Refining a nanobody against bacterial 2-aminomuconate deaminase

The site on this target, a bacterial 2-aminomuconate deaminase, poses a problem of mixed chemistry. Aromatic and aliphatic side chains lie among small polar residues, exposed backbone and positive charges. A binder must cover the greasy parts while compensating any polar group that it takes away from water.

The target sequence is: MSRRLISSGSPFEKVAGYSRAVVDGDFCFVAGTTGYDPVTKVLPEDVAEQTRNCFKVIASALKDGGFEMADLVRATYYVTDANDFDAVFKVCGETLGDIRPAATILAVSALYKPEMKVEIEVTARRRTA

The starting nanobody is: QVQLVESGGGLVQAGGSLRLSCAASGFTVSDYINWWYRQAPGKEREWVAAIMGRRGTTWYADSVKGRFTISRDNAKNTVYLQMNSLKPEDTAVYYCNVQEVVMHEIIEDYWGQGTQVTVSA

Here is the predicted structure of the unmutated complex.
């Protein structure tokens, strides 16, 4: 009853065994999100712009689950180049500065495609009034 | 210009075999997820097989596992569907489809015109 799968509509979700997001009780778990522009579908070269796109897409997935960005309690940032941490942090401050989820940032050897410089996964919890 | 051209459909008796081809131009098939879908009259279009990535990892719908084989010839930029042990319920228009899927979104989506497969009892 309380668990709901949020789908992007892609058949790859079933093939690879994942959901865009999962709502379970008071929580929303959003799958890792990369930096494609949600309107143009273009992946920008700049890691800061990729990070902004991640948050745009995450906000949309949260809304589909009945949550909002202010509900974020956890964020994990996977970055392919540690020299990009500061650019990612700057966008995080601009976007999450009043929300301040518990966060982790780390460098990884690769993401799904070599052009992807950042991937973000987040968890939201329904706030009490 | 992106183009997908299916061939190889036709009429076959139950238990028989067909091989479908999807010749692609305007892009490199190994850079994308390549799908075969089918649509029977009055039914929704459904995927039956997929091949992805430089390694050519494959997936199959349960209804065709062990009977259908998707493959790819990168030199010819062509994707194939070998259909063995065909059943009347396999009767459908078969479409090849090319997608670029970033984990949460389809960002490119191209379809061929379809090729009819009819399996008689």
């Amino acid at each position: 009853m309380s668990r709901r799968l949020i789908s992007s509509g892609s058949p790859f979700e079933k093939v690879a065994g994942y959901s865009r997001a999962v709502v379970d009780g008071d929580f929303c778990f959003v799958a890792g999100t990369t930096g494609y522009d949600p309107v143009t579908k273009v992946l920008p070269e700049d890691v800061a712009e990729q990070t902004r796109n991640c948050f745009k897409v995450i906000a949309s997935a949260l809304k589909d689950g009945g949550f909002e960005m202010a509900d974020l309690v956890r964020a994990t940032y996977y970055v392919t180049d540690a020299n990009d941490f500061d650019a990612v942090f700057k966008v995080c401050g601009e976007t999450l500065g009043d929300i301040r989820p518990a966060a982790t940032i780390l460098a990884v050897s690769a993401l799904y495609k070599p052009e992807m410089k950042v991937e973000i996964e987040v968890t939201a919890r329904r706030r009490t009034a | 210009q992106v183009q997908l051209v299916e061939s190889g459909g036709g009429l076959v008796q139950a238990g028989g075999s067909l091989r479908l081809s999807c010749a692609a131009s305007g892009f490199t098939v190994s850079d994308y997820i390549n799908w075969w879908y089918r649509q029977a009259p009055g039914k929704e279009r459904e995927w039956v097989a997929a091949i992805m990535g430089r390694r050519g990892t494959t997936w199959y719908a349960d209804s065709v596992k062990g009977r259908f084989t998707i493959s790819r010839d990168n030199a010819k930029n062509t994707v194939y569907l070998q259909m063995n042990s065909l059943k009347p319920e396999d009767t459908a228009v078969y479409y090849c489809n090319v997608q670029e899927v970033v984990m949460h979104e389809i960002i490119e989506d191209y379809w061929g015109q379809g090729t009819q497969v009819t399996v008689s009892a």

Residues are numbered sequentially along each chain, without an antibody numbering scheme. All structures and outcomes here are computed predictions about the interface, not measurements.

At the start, the binder's I33 and W35 in CDR1, W47 in the framework, and M52 and W59 in CDR2 gather around the target's P11, F12 and V15. CDR3 reaches the target's Y18, R20 and Y36, with salt bridges from binder E100 to target K113 and from binder E105 to target K41. Every replacement below is made in the binder.

1. With I33->R/E100->F assessed, the binder is predicted to underperform the starting design. Before, I33 rests against the target's F12 and E100 pairs with its K113. The variant has no reliable pose, so its contacts are unknown. Placing a charge by a hydrophobic patch and removing a salt bridge could each be costly.

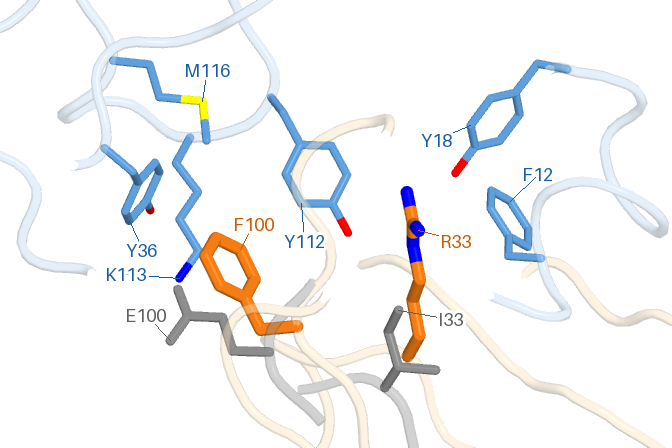
Replacements I33->R/E100->F near target F12, Y112 and K113, with old side chains in gray, new ones in orange and target residues in blue. Only one of the repeated predictions is pictured each time, with dashes for its possible hydrogen bonds; the description keeps to bonds found in a majority of the models.

2. Introduced into CDR3, E108->D is a neutral change for predicted binding. Neither acid makes a steady contact with the target, which probably explains why shortening the side chain matters little. The starting design remains the running best.

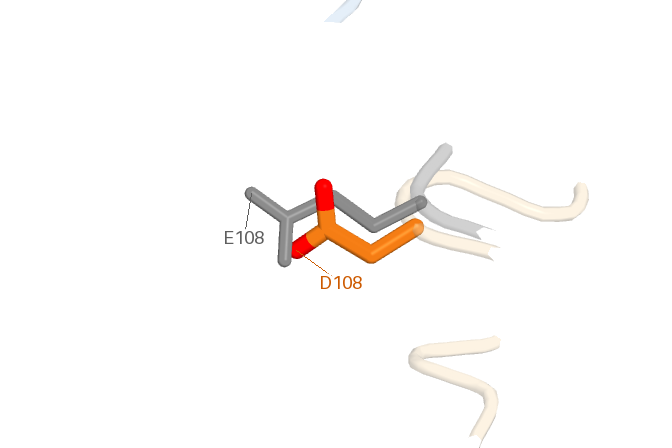
Replacement E108->D, with no target residue close enough to be drawn.

3. W59->L/I106->A is evaluated for its effect on binding, and the computed call is unfavorable. W59 covers the target's F12 and V15, whereas I106 in CDR3 only grazes its S10, P11 and K41. No dependable pose emerges. Losing the broad tryptophan ring is a plausible cause, though the pair cannot be separated, and both are dropped.

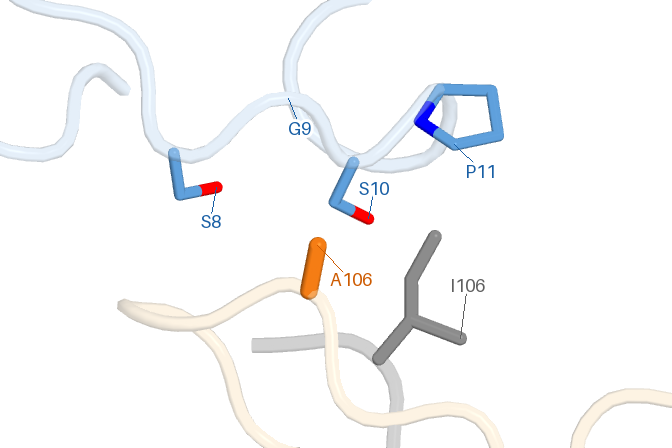
Replacement I106->A beside target S8, G9, S10 and P11.

4. With E100->D/H104->T, the modelled hold on the target tightens. D100 keeps the salt bridge to target K113 on a shorter side chain. T104 gives up the histidine's backbone hydrogen bond to target S8, but stays against R20 and also reaches A31, while binder V102 picks up target T34. Compact residues may let CDR3 settle closer. This pair becomes the running best.

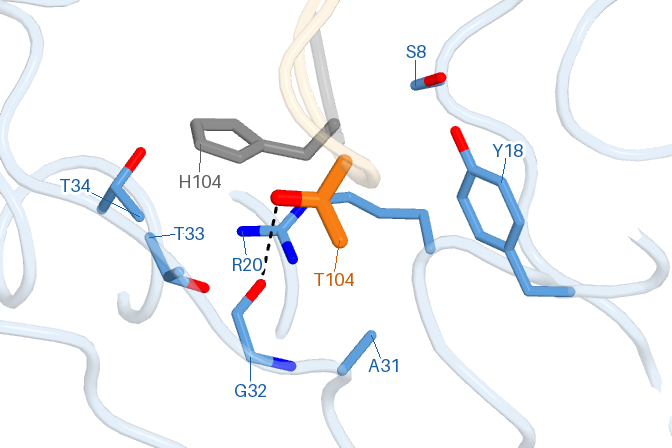
Replacement H104->T among target S8, Y18, R20, A31 and T33.

5. Assessed with E105->D/I107->S, the binder is expected to perform like the running best. In CDR3, E105 now lies against target V57, and D105 moves to S8. S107 loses the isoleucine's packing on target Y36 and K41. Elsewhere, new hydrogen bonds join binder Q99 to target S10 and binder D100 to target Y36, while V102 sheds some packing. Gains and losses may cancel, and neither replacement is kept.

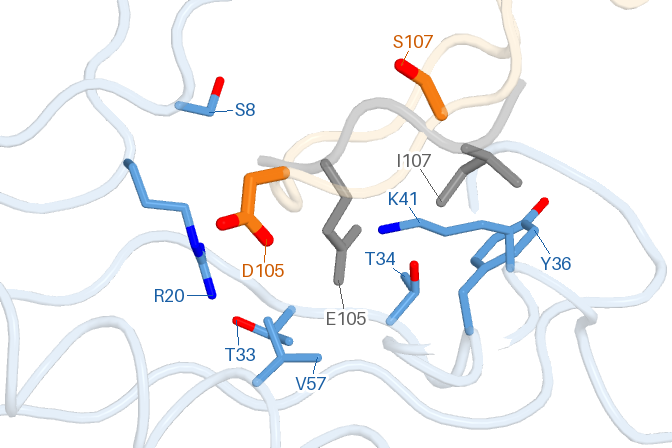
Replacements E105->D/I107->S near target S8, Y36, K41 and V57.

6. Introduced together, V29->L/E105->L is an improvement for predicted binding. Position 29 in CDR1 has no steady target contact with either residue. L105 keeps target V57 and adds P38, nonpolar neighbors that should suit leucine better than an acid. Binder Q99 gains a hydrogen bond to target S10, and I106 a backbone bond to K41, although M103 loses its backbone bond to Y18. Position 105 is the likelier contributor but is not isolated. Both replacements are carried forward.

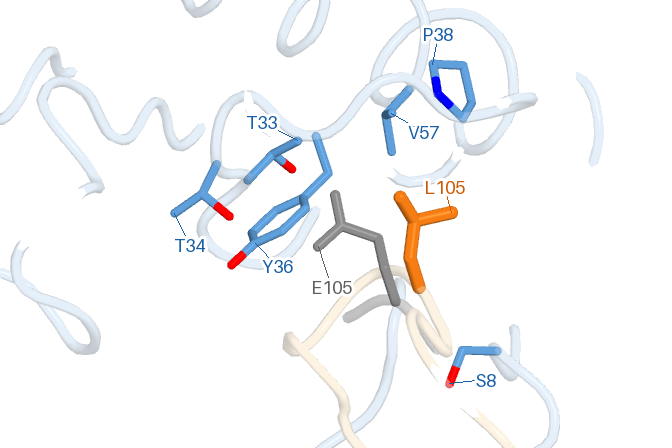
Replacement E105->L near target Y36, P38 and V57.

7. Q99->L, in CDR3, is evaluated next, and the predicted effect is unfavorable. Leucine packs against target P11 but cannot make the glutamine's hydrogen bond to S10. Binder W59 also loses target F12, and L105 loses V57. The polar link seems worth more than the added hydrophobic contact, so Q99 stays.

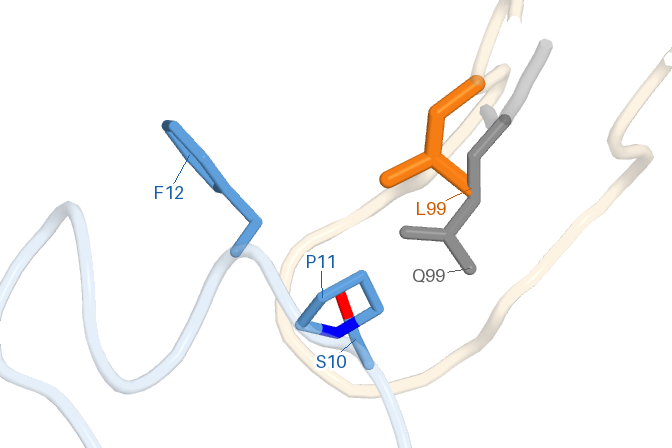
Replacement Q99->L beside target S10, P11 and F12.

8. With I106->V, the computed hold on the target is essentially unchanged. Valine no longer reaches target G9, yet keeps the packing on S10 and the backbone hydrogen bond to K41. The extra carbon apparently adds little, and the running best retains I106.

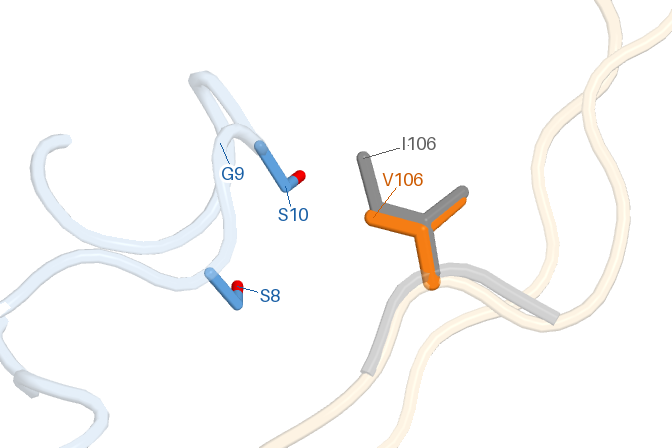
Replacement I106->V beside target S8, G9 and S10.

9. Assessed with I33->L/L105->D, the binder is predicted to underperform the running best. L33 still meets target F12. D105 trades packing on target P38 and V57 for a salt bridge with K41, and the hydrogen bonds from binder Q99 and I106 disappear. An exposed salt bridge may not repay those losses, though the altered shape at 33 could also contribute. The pair is set aside.

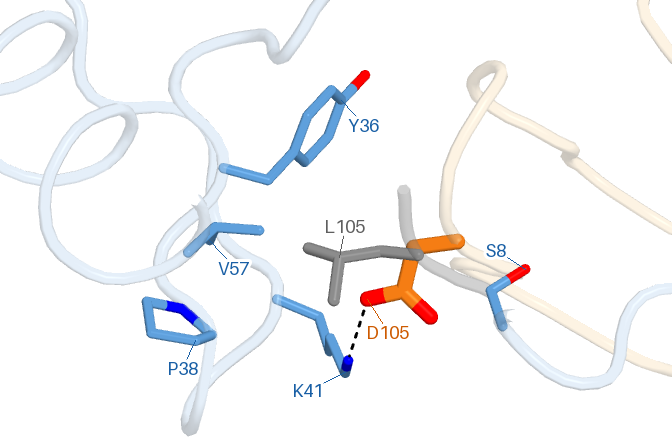
Replacement L105->D near target P38, K41 and V57.

10. Introduced into this binder, W35->A/I107->V is a large setback for predicted binding. W35 spans the target's P11, F12 and V15, and I107 leans on its Y36 and K41. The variant cannot be placed with confidence. Since even serine at 107 is tolerated in trial 5, suspicion falls mainly on removing the tryptophan ring. Neither is adopted.

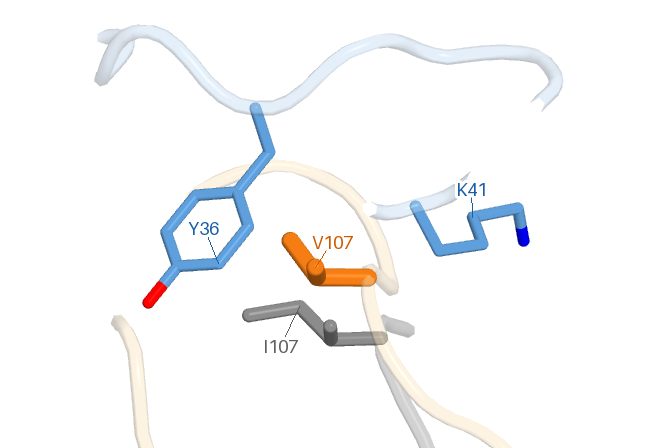
Replacement I107->V beside target Y36 and K41.

11. M103->Q is evaluated in CDR3, and the computed call is unfavorable. Methionine packs against target Y18 and A31. Glutamine instead hydrogen-bonds to target E119 and, through the backbone, to Y18, while binder W59 slips off F12. An amide must shed water to enter this spot, and its new bonds may not make up for the lost nonpolar packing. M103 stays.

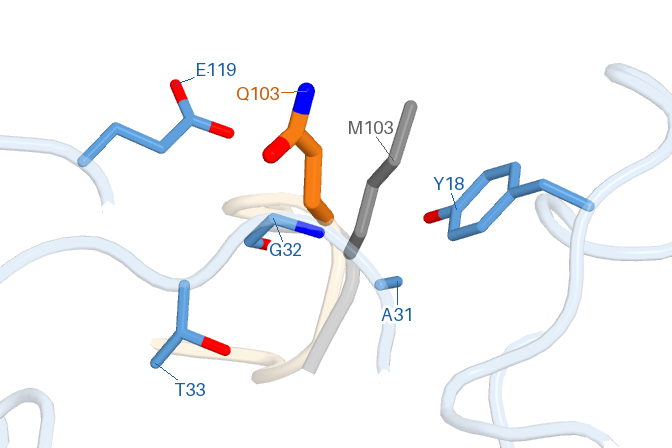
Replacement M103->Q among target Y18, A31 and E119.

12. With D100->E, the modelled hold on the target loosens. Both acids form the salt bridge to target K113, and glutamate even brings extra contacts from binder V102 and M103, so the contacts do not explain the result. Perhaps the shorter acid pays less to be held still. This lone reversal supports keeping D100, and suggests that it contributes in trial 4.

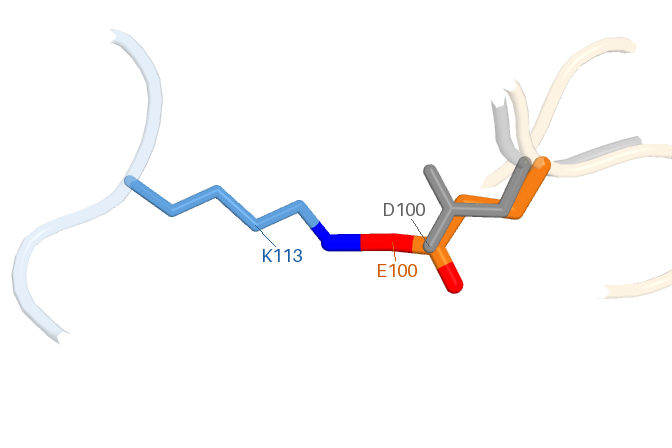
Replacement D100->E beside target K113.

13. Assessed with V102->A/L105->F, the binder is expected to underperform the running best. A102 touches target Y36 as valine does. F105 keeps target P38 and V57 and adds Y36 and K41. The wider contact brings no benefit, possibly because the ring crowds the loop, but either replacement could be responsible. Both are discarded.

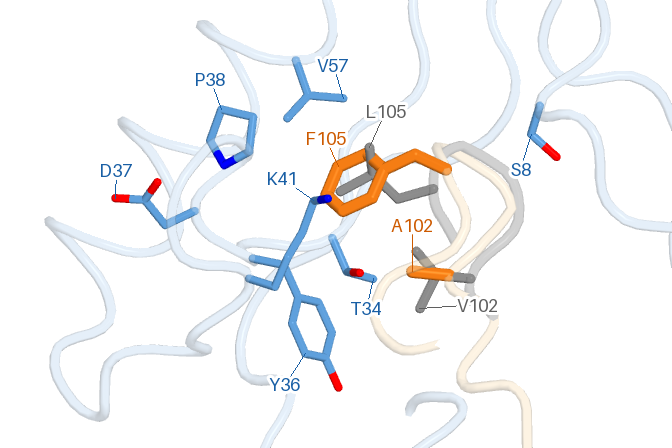
Replacements V102->A/L105->F near target T34, Y36, P38, K41 and V57.

14. Introduced alone, V102->S is an improvement for predicted binding. Serine leaves target Y36 and only brushes Y18 and T34. Binder T104, however, gains a hydrogen bond to target T33 and a backbone bond to R20, while L105 lets go of V57. The benefit looks indirect, with serine perhaps allowing its neighbor to seat better. S102 joins the running best.

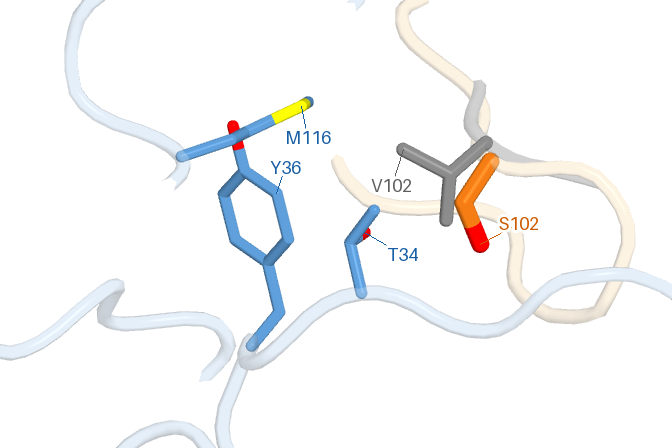
Replacement V102->S near target T34, Y36 and M116.

15. V101->I/S102->N is evaluated, and the predicted effect is strongly unfavorable. V101 merely skirts the target's S10, F12 and Y18, whereas I101 packs on Y112. N102 hydrogen-bonds to target T34 and lies against Y36, but binder M103 loses target A31. Added bulk may displace the loop, although the contacts hardly account for so large a drop. The pair is not kept.

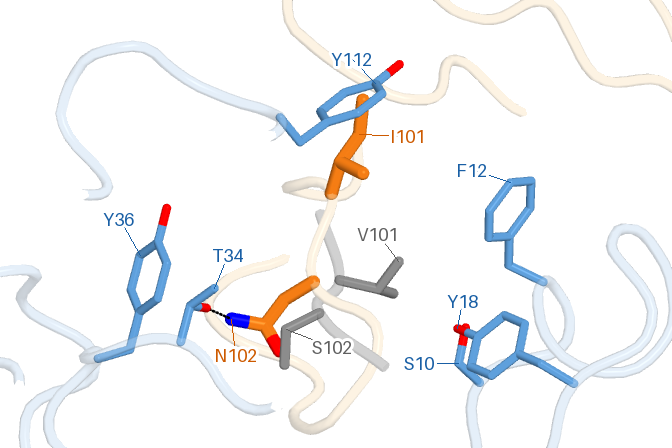
Replacements V101->I/S102->N near target F12, Y18, T34, Y36 and Y112.

16. With D31->Y/I33->S, the computed hold on the target loosens sharply. Position 31 in CDR1 only grazes target K113 with either residue, and S33 loses the isoleucine's contact with F12. Uncovering that ring is a likely cost, though removing an acid near the lysine may also matter. The running best stands.

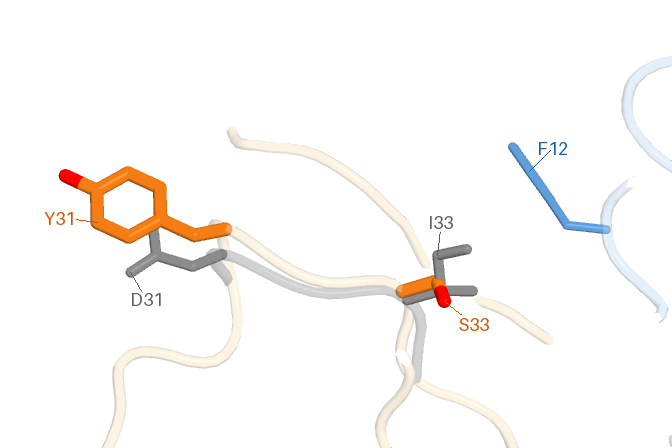
Replacements D31->Y/I33->S with target F12.

The best design overall comes from trial 14 and carries V29->L/E100->D/V102->S/H104->T/E105->L. It is predicted to bind far better than the start, with moderate confidence in the modelled interface.

Its sequence is: QVQLVESGGGLVQAGGSLRLSCAASGFTLSDYINWWYRQAPGKEREWVAAIMGRRGTTWYADSVKGRFTISRDNAKNTVYLQMNSLKPEDTAVYYCNVQDVSMTLIIEDYWGQGTQVTVSA

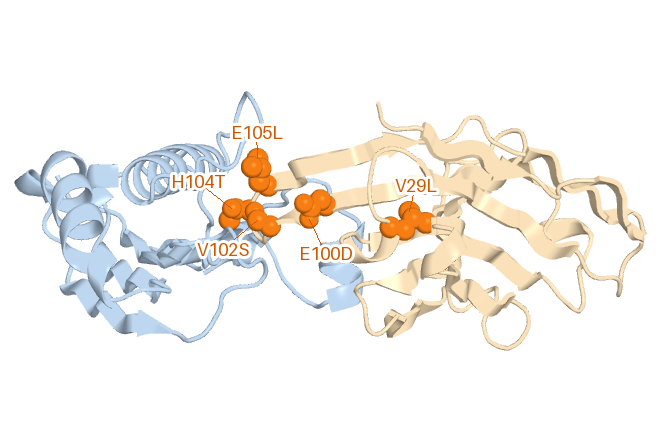
The final complex, with the target in pale blue, the binder in pale orange and the side chains that differ from the start as orange spheres.

For this target, the predictions favor a hydrophobic cover over P11, F12 and V15, supplied by the binder's I33, W35, W47, M52 and W59. Every variant that alters 33, 35 or 59 fares worse, though always alongside a second replacement.

In CDR3, they favor glutamine at 99 for target S10, a short acid at 100 for K113, and methionine at 103 against Y18 and A31. Serine at 102 goes with hydrogen bonding from T104 to target R20 and T33. Leucine at 105 appears to suit target P38, while 106 accepts isoleucine or valine and 108 either acid.

The predictions argue against shrinking W35 or W59, enlarging 101 and 102 together, or giving up nonpolar packing at 103 or 105 just to gain a hydrogen bond or salt bridge.